# Minibinder mutants against a SunI-like PH domain protein

The target was the sublancin immunity protein SunI-like PH domain-containing protein from Bacillaceae.

Target sequence: MEPKVIDDGQNIIIKWQFSKIVIPSEGIKEVLSDDTYGGNDPKALRIGFPYGSTDRVLLRTNEGNYLIYTSNPHTITKKLKKYVQ

Starting binder sequence: NKLAYVIILLQMVNAMMKPLIKRYKEVKKKGEDKKHEKMIKKQIKMLANTRQELLREKKKLIAQQ

Folding the sequences together gives this model.
């Protein structure tokens, strides 16, 4: 089961395998897809399993970077891009 | 087979945690990147919670055999 990204307006909630990460939407700096970023940020917190050809989204925030493994990176990028400052 | 799936997931979580714990110790020792240190710790905590819940699921499934 891949990570689920929920936007409640004030927070971005990322759920995966009994775990939840809550990120203030005001803290979103960049949202980068797999085709613009090779997914090679060794410092990013990884959410999900990198199975097969699973694409990824790099989420840069005030508190740190997250790498989200998803088969639908464009949907996540499109959802969150409105918060990029 | 749900029990087999849970066992495979536990193996994957353990494989992810081992190098993270090693990296956490290295980053903490250097003390040069507090953001990176916090993010590794957060990821370890997330995986530890997942591991704990998978162990509970495994115990439940074994009891049902």
């Amino acid at each position: 089961m891949e990570p689920k990204v929920i936007d409640d307006g004030q927070n971005i909630i990322i759920k995966w395998q009994f775990s939840k990460i809550v990120i203030p939407s005001e803290g979103i700096k960049e949202v980068l897809s797999d085709d613009t970023y090779g997914g090679n940020d060794p410092k990013a917190l990884r959410i999900g399993f990198p199975y097969g050809s699973t694409d990824r989204v790099l989420l840069r925030t005030n508190e740190g970077n997250y790498l989200i493994y998803t088969s639908n990176p464009h949907t996540i990028t499109k959802k969150l891009k409105k918060y990029v400052q | 087979n749900k029990l087999a799936y849970v066992i495979i997931l536990l193996q994957m979580v353990n494989a992810m945690m081992k190098p993270l714990i090693k990296r956490y110790k290295e980053v903490k020792k250097k003390g040069e990147d507090k953001k990176h240190e916090k993010m590794i710790k957060k990821q370890i905590k997330m995986l530890a919670n997942t591991r704990q819940e998978l162990l509970r699921e495994k115990k439940k499934l074994i009891a049902q055999q």

All structures and binding effects described here are model predictions, not experimental findings.

## 1. Q43I

I'd call Q43I a heavy loser for predicted binding compared with the starting design, which served as the first template. Binder Q43, in helix 2, had lain against target L45 and R46 and formed a hydrogen bond with the R46 backbone. The mutant could not be placed reliably on the target. Isoleucine has no polar side-chain atoms, so losing that hydrogen bond was a plausible cause.

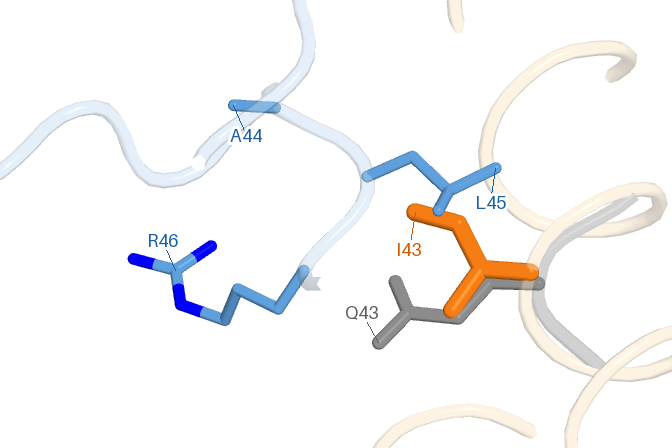
Q43I overlaid on the template's pose near target A44, L45 and R46, with the old side chain gray, the new one orange and target residues blue. Dashes in these pictures mark polar contacts in a single prediction; the text counts only contacts that most of the models share.

## 2. K35N

Computed for K35N: essentially unaltered binding to the target. Binder K35, in helix 2, had donated a hydrogen bond to the backbone of target loop residue N62. The shorter asparagine made no consistent contact, and binder M46 also lost its packing on target W16. The lysine's bond therefore seemed to contribute little, and the template was unchanged.

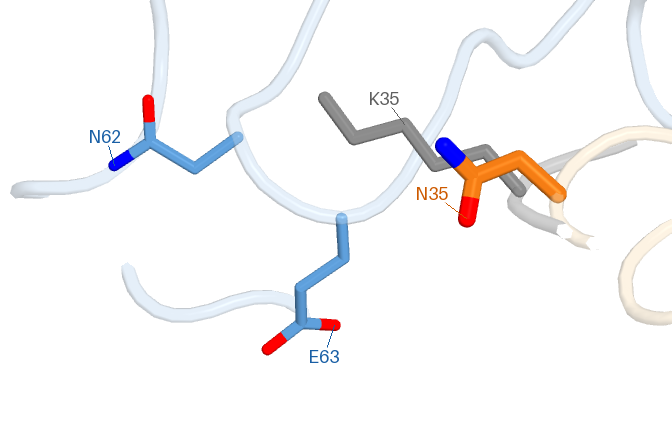
K35N beside target N62 and E63.

## 3. M39D

According to the prediction, the M39D mutant bound the target far worse than the template. Binder M39, in helix 2, had rested on target strand residues L45, G64, N65 and Y66. With aspartate, the model found no dependable binding arrangement. A short, charged side chain probably could neither cover this patch nor make up for the water it would have to shed there.

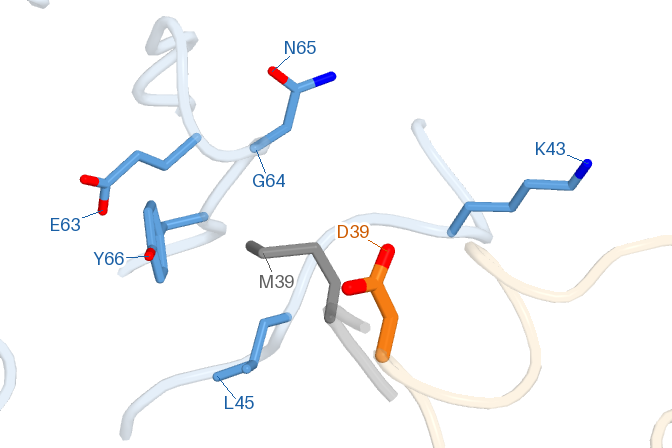
M39D with target K43, L45 and E63 through Y66.

## 4. Q43E

I'd call Q43E a big winner for predicted binding. Glutamate preserved the glutamine's packing on target L45 and R46 and its hydrogen bond to the R46 backbone, while adding a salt bridge with R46. The likely advantage was a complementary charge on a side chain of nearly identical shape.

In helix 1, binder Y5 gained a hydrogen bond to the backbone of target M1, binder V13 met target F49, and binder M16 met target P50. In helix 2, binder M46 stopped packing on target S19. This mutant became the template.

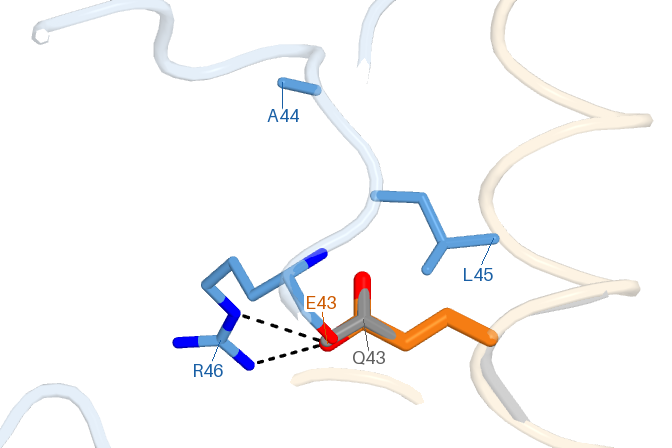
Q43E near target A44, L45 and R46.

## 5. L9H

Computed for L9H: much weaker binding to the target. Binder L9, in helix 1, had leaned on the ring of target loop residue F49, and the histidine mutant had no well-defined bound position. A more polar, rigid ring may have been a poor substitute for leucine at this hydrophobic contact. The template kept L9.

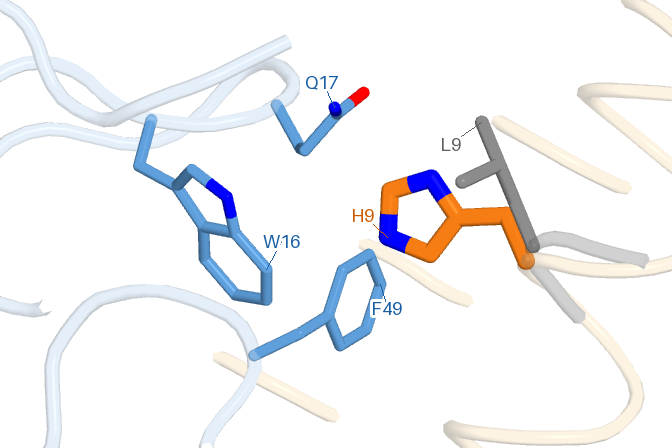
L9H overlaid on the template's pose, with target W16, Q17 and F49.

## 6. M12Q

According to the prediction, the M12Q mutant bound worse than the template and was dropped. At binder position 12 in helix 1, methionine and glutamine both packed against target F49 and Y51. Since the partners were the same, the difference presumably lay in the quality of the contact: methionine's nonpolar, sulfur-containing chain suits aromatic rings better than an amide that prefers water.

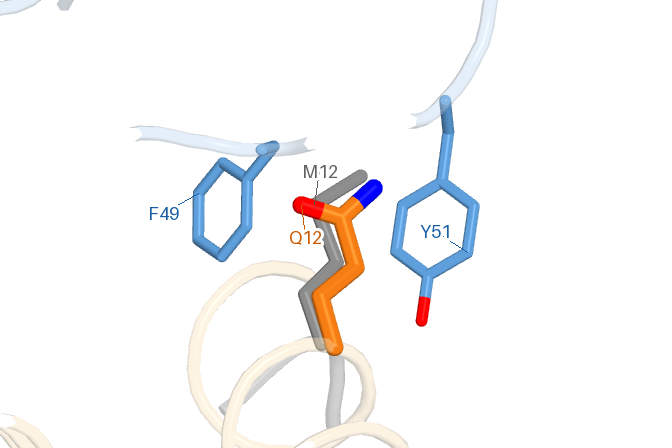
M12Q against target F49 and Y51.

## 7. M39K

I'd call M39K a major loser for predicted binding. The model could not settle on a complex once binder M39 no longer covered target L45, G64, N65 and Y66. Lysine is long and flexible like methionine, yet it fared badly, as aspartate had. Together, the two mutants suggested that this patch disfavored a charge of either sign.

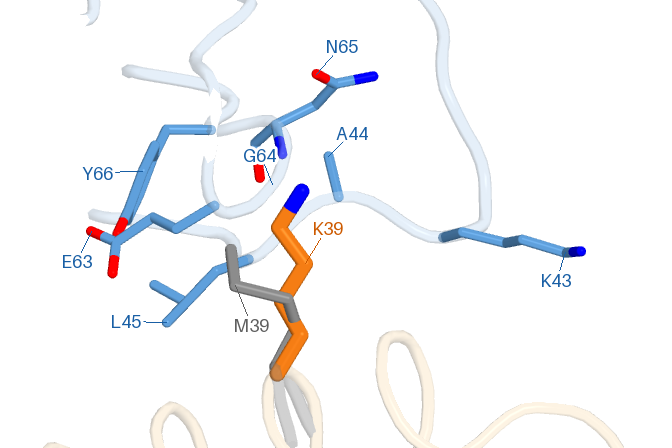
M39K overlaid on the template's pose, with target K43 through L45 and E63 through Y66.

## 8. H36Y

Computed for H36Y: weaker binding to the target. Binder H36, in helix 2, had packed against target loop residue K43, and tyrosine did the same. The larger ring and its hydroxyl found no additional partner, but the contacts did not explain the decline. Histidine stayed in the template.

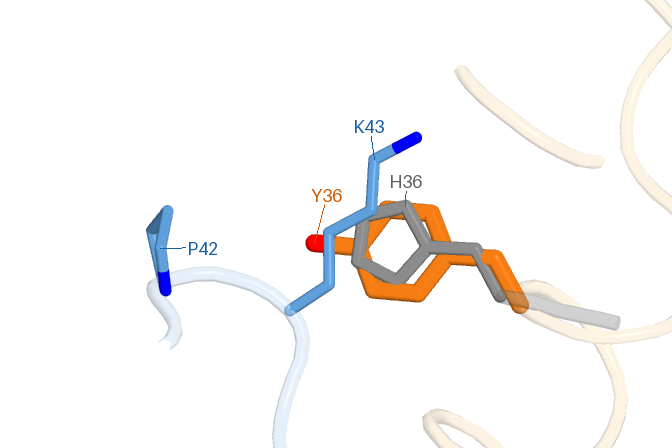
H36Y beside target P42 and K43.

## 9. E43A+E53D

According to the prediction, the E43A+E53D mutant bound far worse than the template, and its placement on the target was uncertain. Alanine at binder position 43 could supply neither the salt bridge nor the side-chain hydrogen bond to target R46. Aspartate shortened binder E53, which had lain against target F18 farther along helix 2. The first loss looked more serious chemically, but the pair did not separate the two effects.

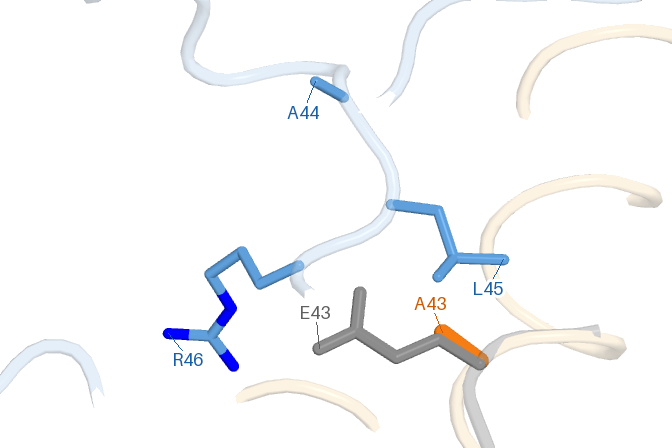
E43A overlaid on the template's pose, with target A44, L45 and R46.

## 10. E43S

I'd call E43S a severe loser for predicted binding. No trustworthy complex emerged without binder E43, which had packed on target L45 and held R46 through both its backbone and its charge. Serine can form hydrogen bonds, but it is neutral and was probably too short to reach. Polarity alone did not appear to satisfy this site.

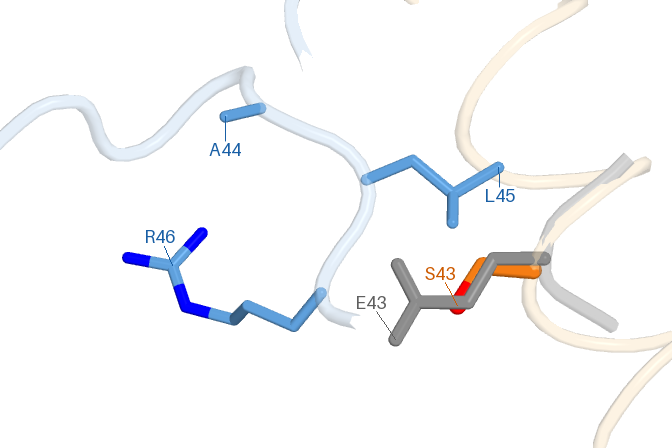
E43S near target A44, L45 and R46.

## 11. M12W+E43N

Computed for M12W+E43N: far weaker binding, with no reliable bound structure. Tryptophan put a bulky ring where binder M12 had fitted against target F49 and Y51. Asparagine removed the charge with which binder E43 had paired with target R46, and also shortened the side chain. Crowding at the first site, lost reach and charge at the second, or both could have been responsible.

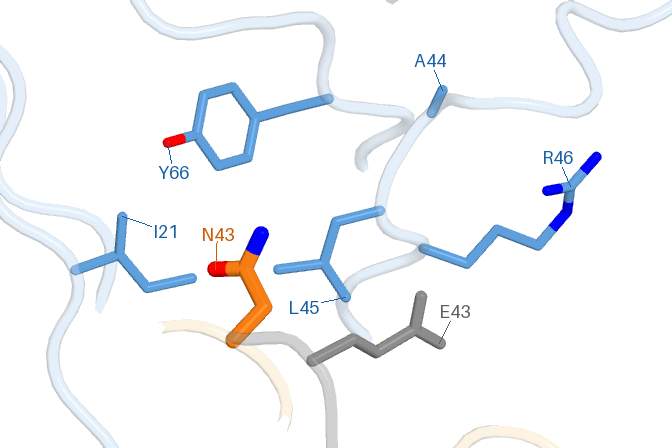
E43N with target I21, A44, L45, R46 and Y66.

## 12. E53K

According to the prediction, the E53K mutant bound worse than the template. Lysine at binder position 53 retained the glutamate's packing on target F18 and even added a hydrogen bond to the F18 backbone, so the contacts did not account for the loss. Reversing the charge may have had a cost elsewhere, and the extra hydrogen bond was no guarantee of improvement. E53 was retained.

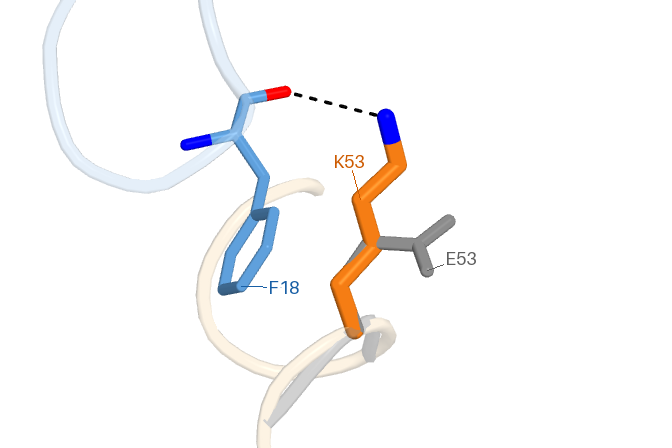
E53K beside target F18.

## 13. K42P+E43N

I'd call K42P+E43N a substantial loser for predicted binding, and the model gave it no convincing position on the target. In the template, binder K42 had packed on target I21 and L45, with a hydrogen bond to Y66 and a salt bridge to E63. Proline could not reproduce those polar interactions and was likely to distort helix 2. Next door, asparagine again gave up the salt bridge to target R46, so neither mutation could be blamed alone.

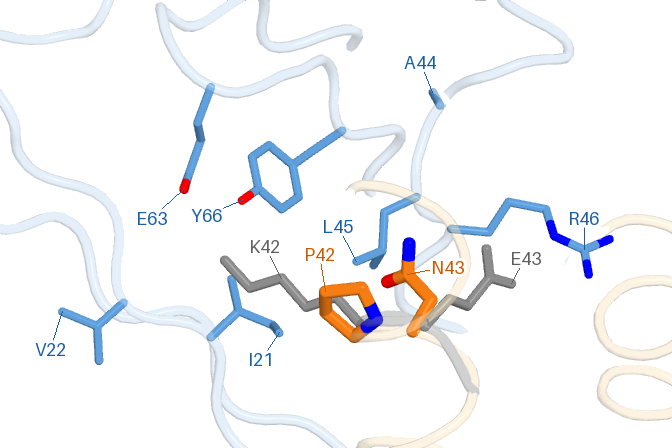
K42P+E43N overlaid on the template's pose, with target I21, A44, L45, R46, E63 and Y66.

## 14. V13T+M16R

Computed for V13T+M16R: tighter binding to the target. In helix 1, binder V13 had packed on target F49, and binder M16 on target F49 and P50. The new threonine only grazed target Q17 and F49, while the arginine lay against target R46 and formed hydrogen bonds to the backbones of R46 and G48. Binder L9 lost its packing on F49, and binder Y5 its bond to target M1.

Arginine's long reach and hydrogen-bond donors suit exposed backbone carbonyls, which may have outweighed both these losses and the like charge of target R46. Neither mutation was tested alone, however, and both entered the template.

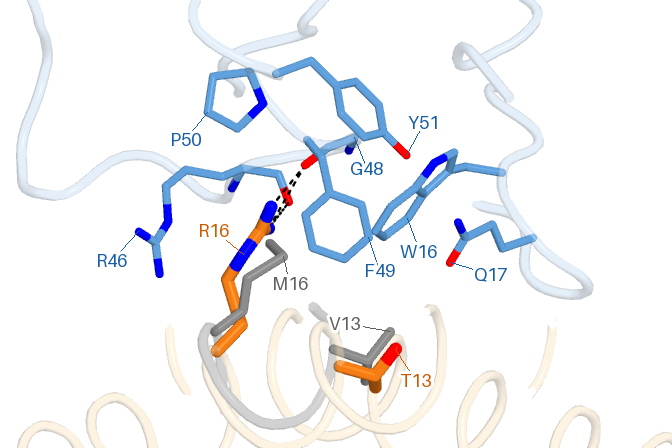
V13T+M16R with target Q17, R46, G48, F49 and P50.

## 15. T50N

According to the prediction, the T50N mutant bound better than the template. Binder T50, in helix 2, had packed on target Q17 and formed hydrogen bonds with the Q17 backbone and with S19. Asparagine kept the packing and bonded to Q17 and S19 as well as to the backbones of F18 and S19. Its amide, which both donates and accepts, probably matched this polar loop and strand edge more fully than a hydroxyl could. Binder Y5 also regained its bond to target M1, and T50N was carried forward.

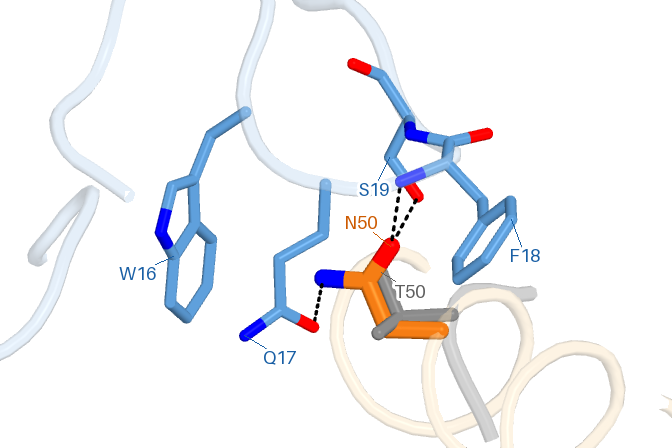
T50N alongside target W16, Q17, F18 and S19.

## 16. L9P+T13V

I'd call L9P+T13V a loser for predicted binding. Binder positions 9 and 13 made only glancing contacts around target Q17 and F49, both before and after the mutations. Farther away, binder Y5 and K35 lost their hydrogen bonds to the backbones of target M1 and N62, respectively. Proline may have disturbed helix 1, although the return to valine could also have contributed. The template kept L9 and T13.

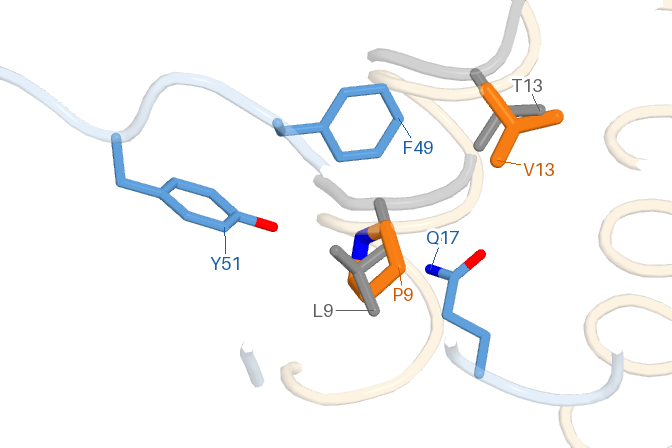
L9P+T13V near target Q17, F49 and Y51.

## 17. H36F

Computed for H36F: about the same binding as the template, which kept its histidine. Phenylalanine at binder position 36 packed on target K43 just as histidine had, suggesting that the ring's nitrogens were dispensable. The earlier decline with tyrosine might have reflected its hydroxyl, but that mutant was made on a different template.

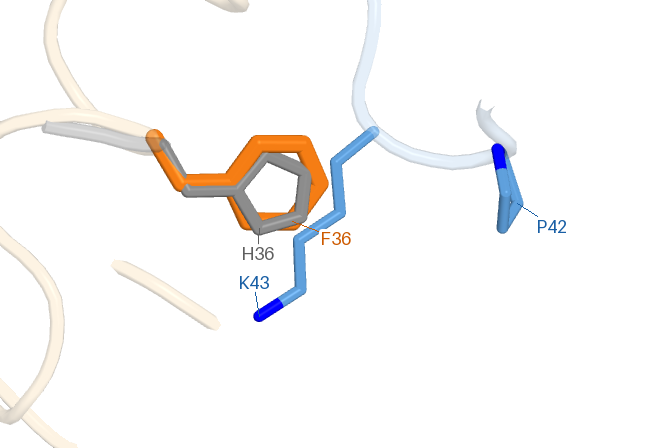
H36F beside target P42 and K43.

## 18. D33W+E53A

According to the prediction, the D33W+E53A mutant bound worse than the template and was not kept. Binder D33, in the loop between the helices, had formed a salt bridge with target K43, whereas tryptophan found no lasting partner. Alanine at binder position 53 still touched target F18, and binder R16 gained packing on target F49. The missing salt bridge was a plausible cause, but E53K had shown that position 53 was sensitive too.

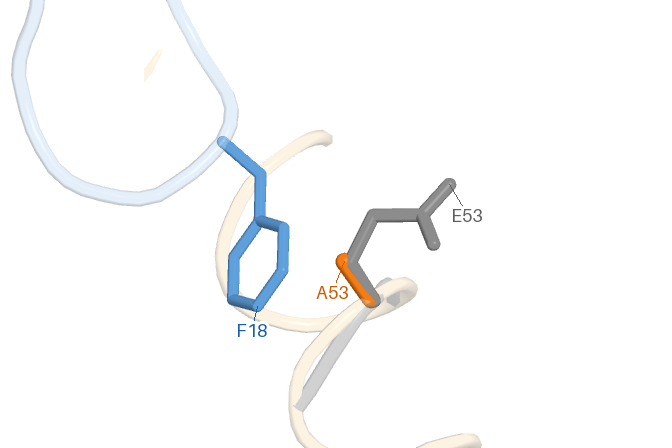
E53A beside target F18.

## Final design

The best design was mutant 15, which carried V13T+M16R+Q43E+T50N. It was predicted to bind far better than the starting design, with a confidently modelled interface.

Final binder sequence: NKLAYVIILLQMTNARMKPLIKRYKEVKKKGEDKKHEKMIKKEIKMLANNRQELLREKKKLIAQQ

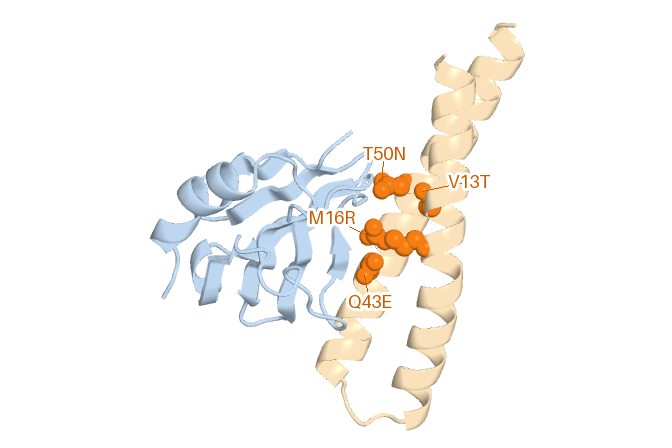
The whole final complex, with the target pale blue, the binder pale orange and side chains that differ from the start as orange spheres.

## What the target wanted from a binder

The predictions favored a helix 2 that combined hydrophobic packing with polar groups of the right reach. Binder position 43 did best with glutamate, which engaged both the charge and the backbone of target R46. Position 39 favored methionine over charged residues against target L45 and Y66. Position 50 favored asparagine, whose amide suited target Q17 through S19. Binder K42, M46, L47, N49 and L54 completed this face along target W16, F18, S19, I21, L45 and Y66, although none was tested alone.

In helix 1, the predictions favored nonpolar L9 and M12 near target F49 and Y51, along with the T13 and R16 pair, whose arginine reached the backbone of target R46 and G48. They also supported keeping binder E53 and, less certainly, D33 opposite target K43. There was more freedom at position 35, which accepted asparagine, and at position 36, which accepted phenylalanine.

The changes to avoid, on these predictions, were short or nonpolar side chains at binder position 43, either charge at 39, histidine at 9, glutamine at 12, tyrosine at 36 and lysine at 53. Proline within either helix also looked unfavorable, though it appeared only alongside other mutations.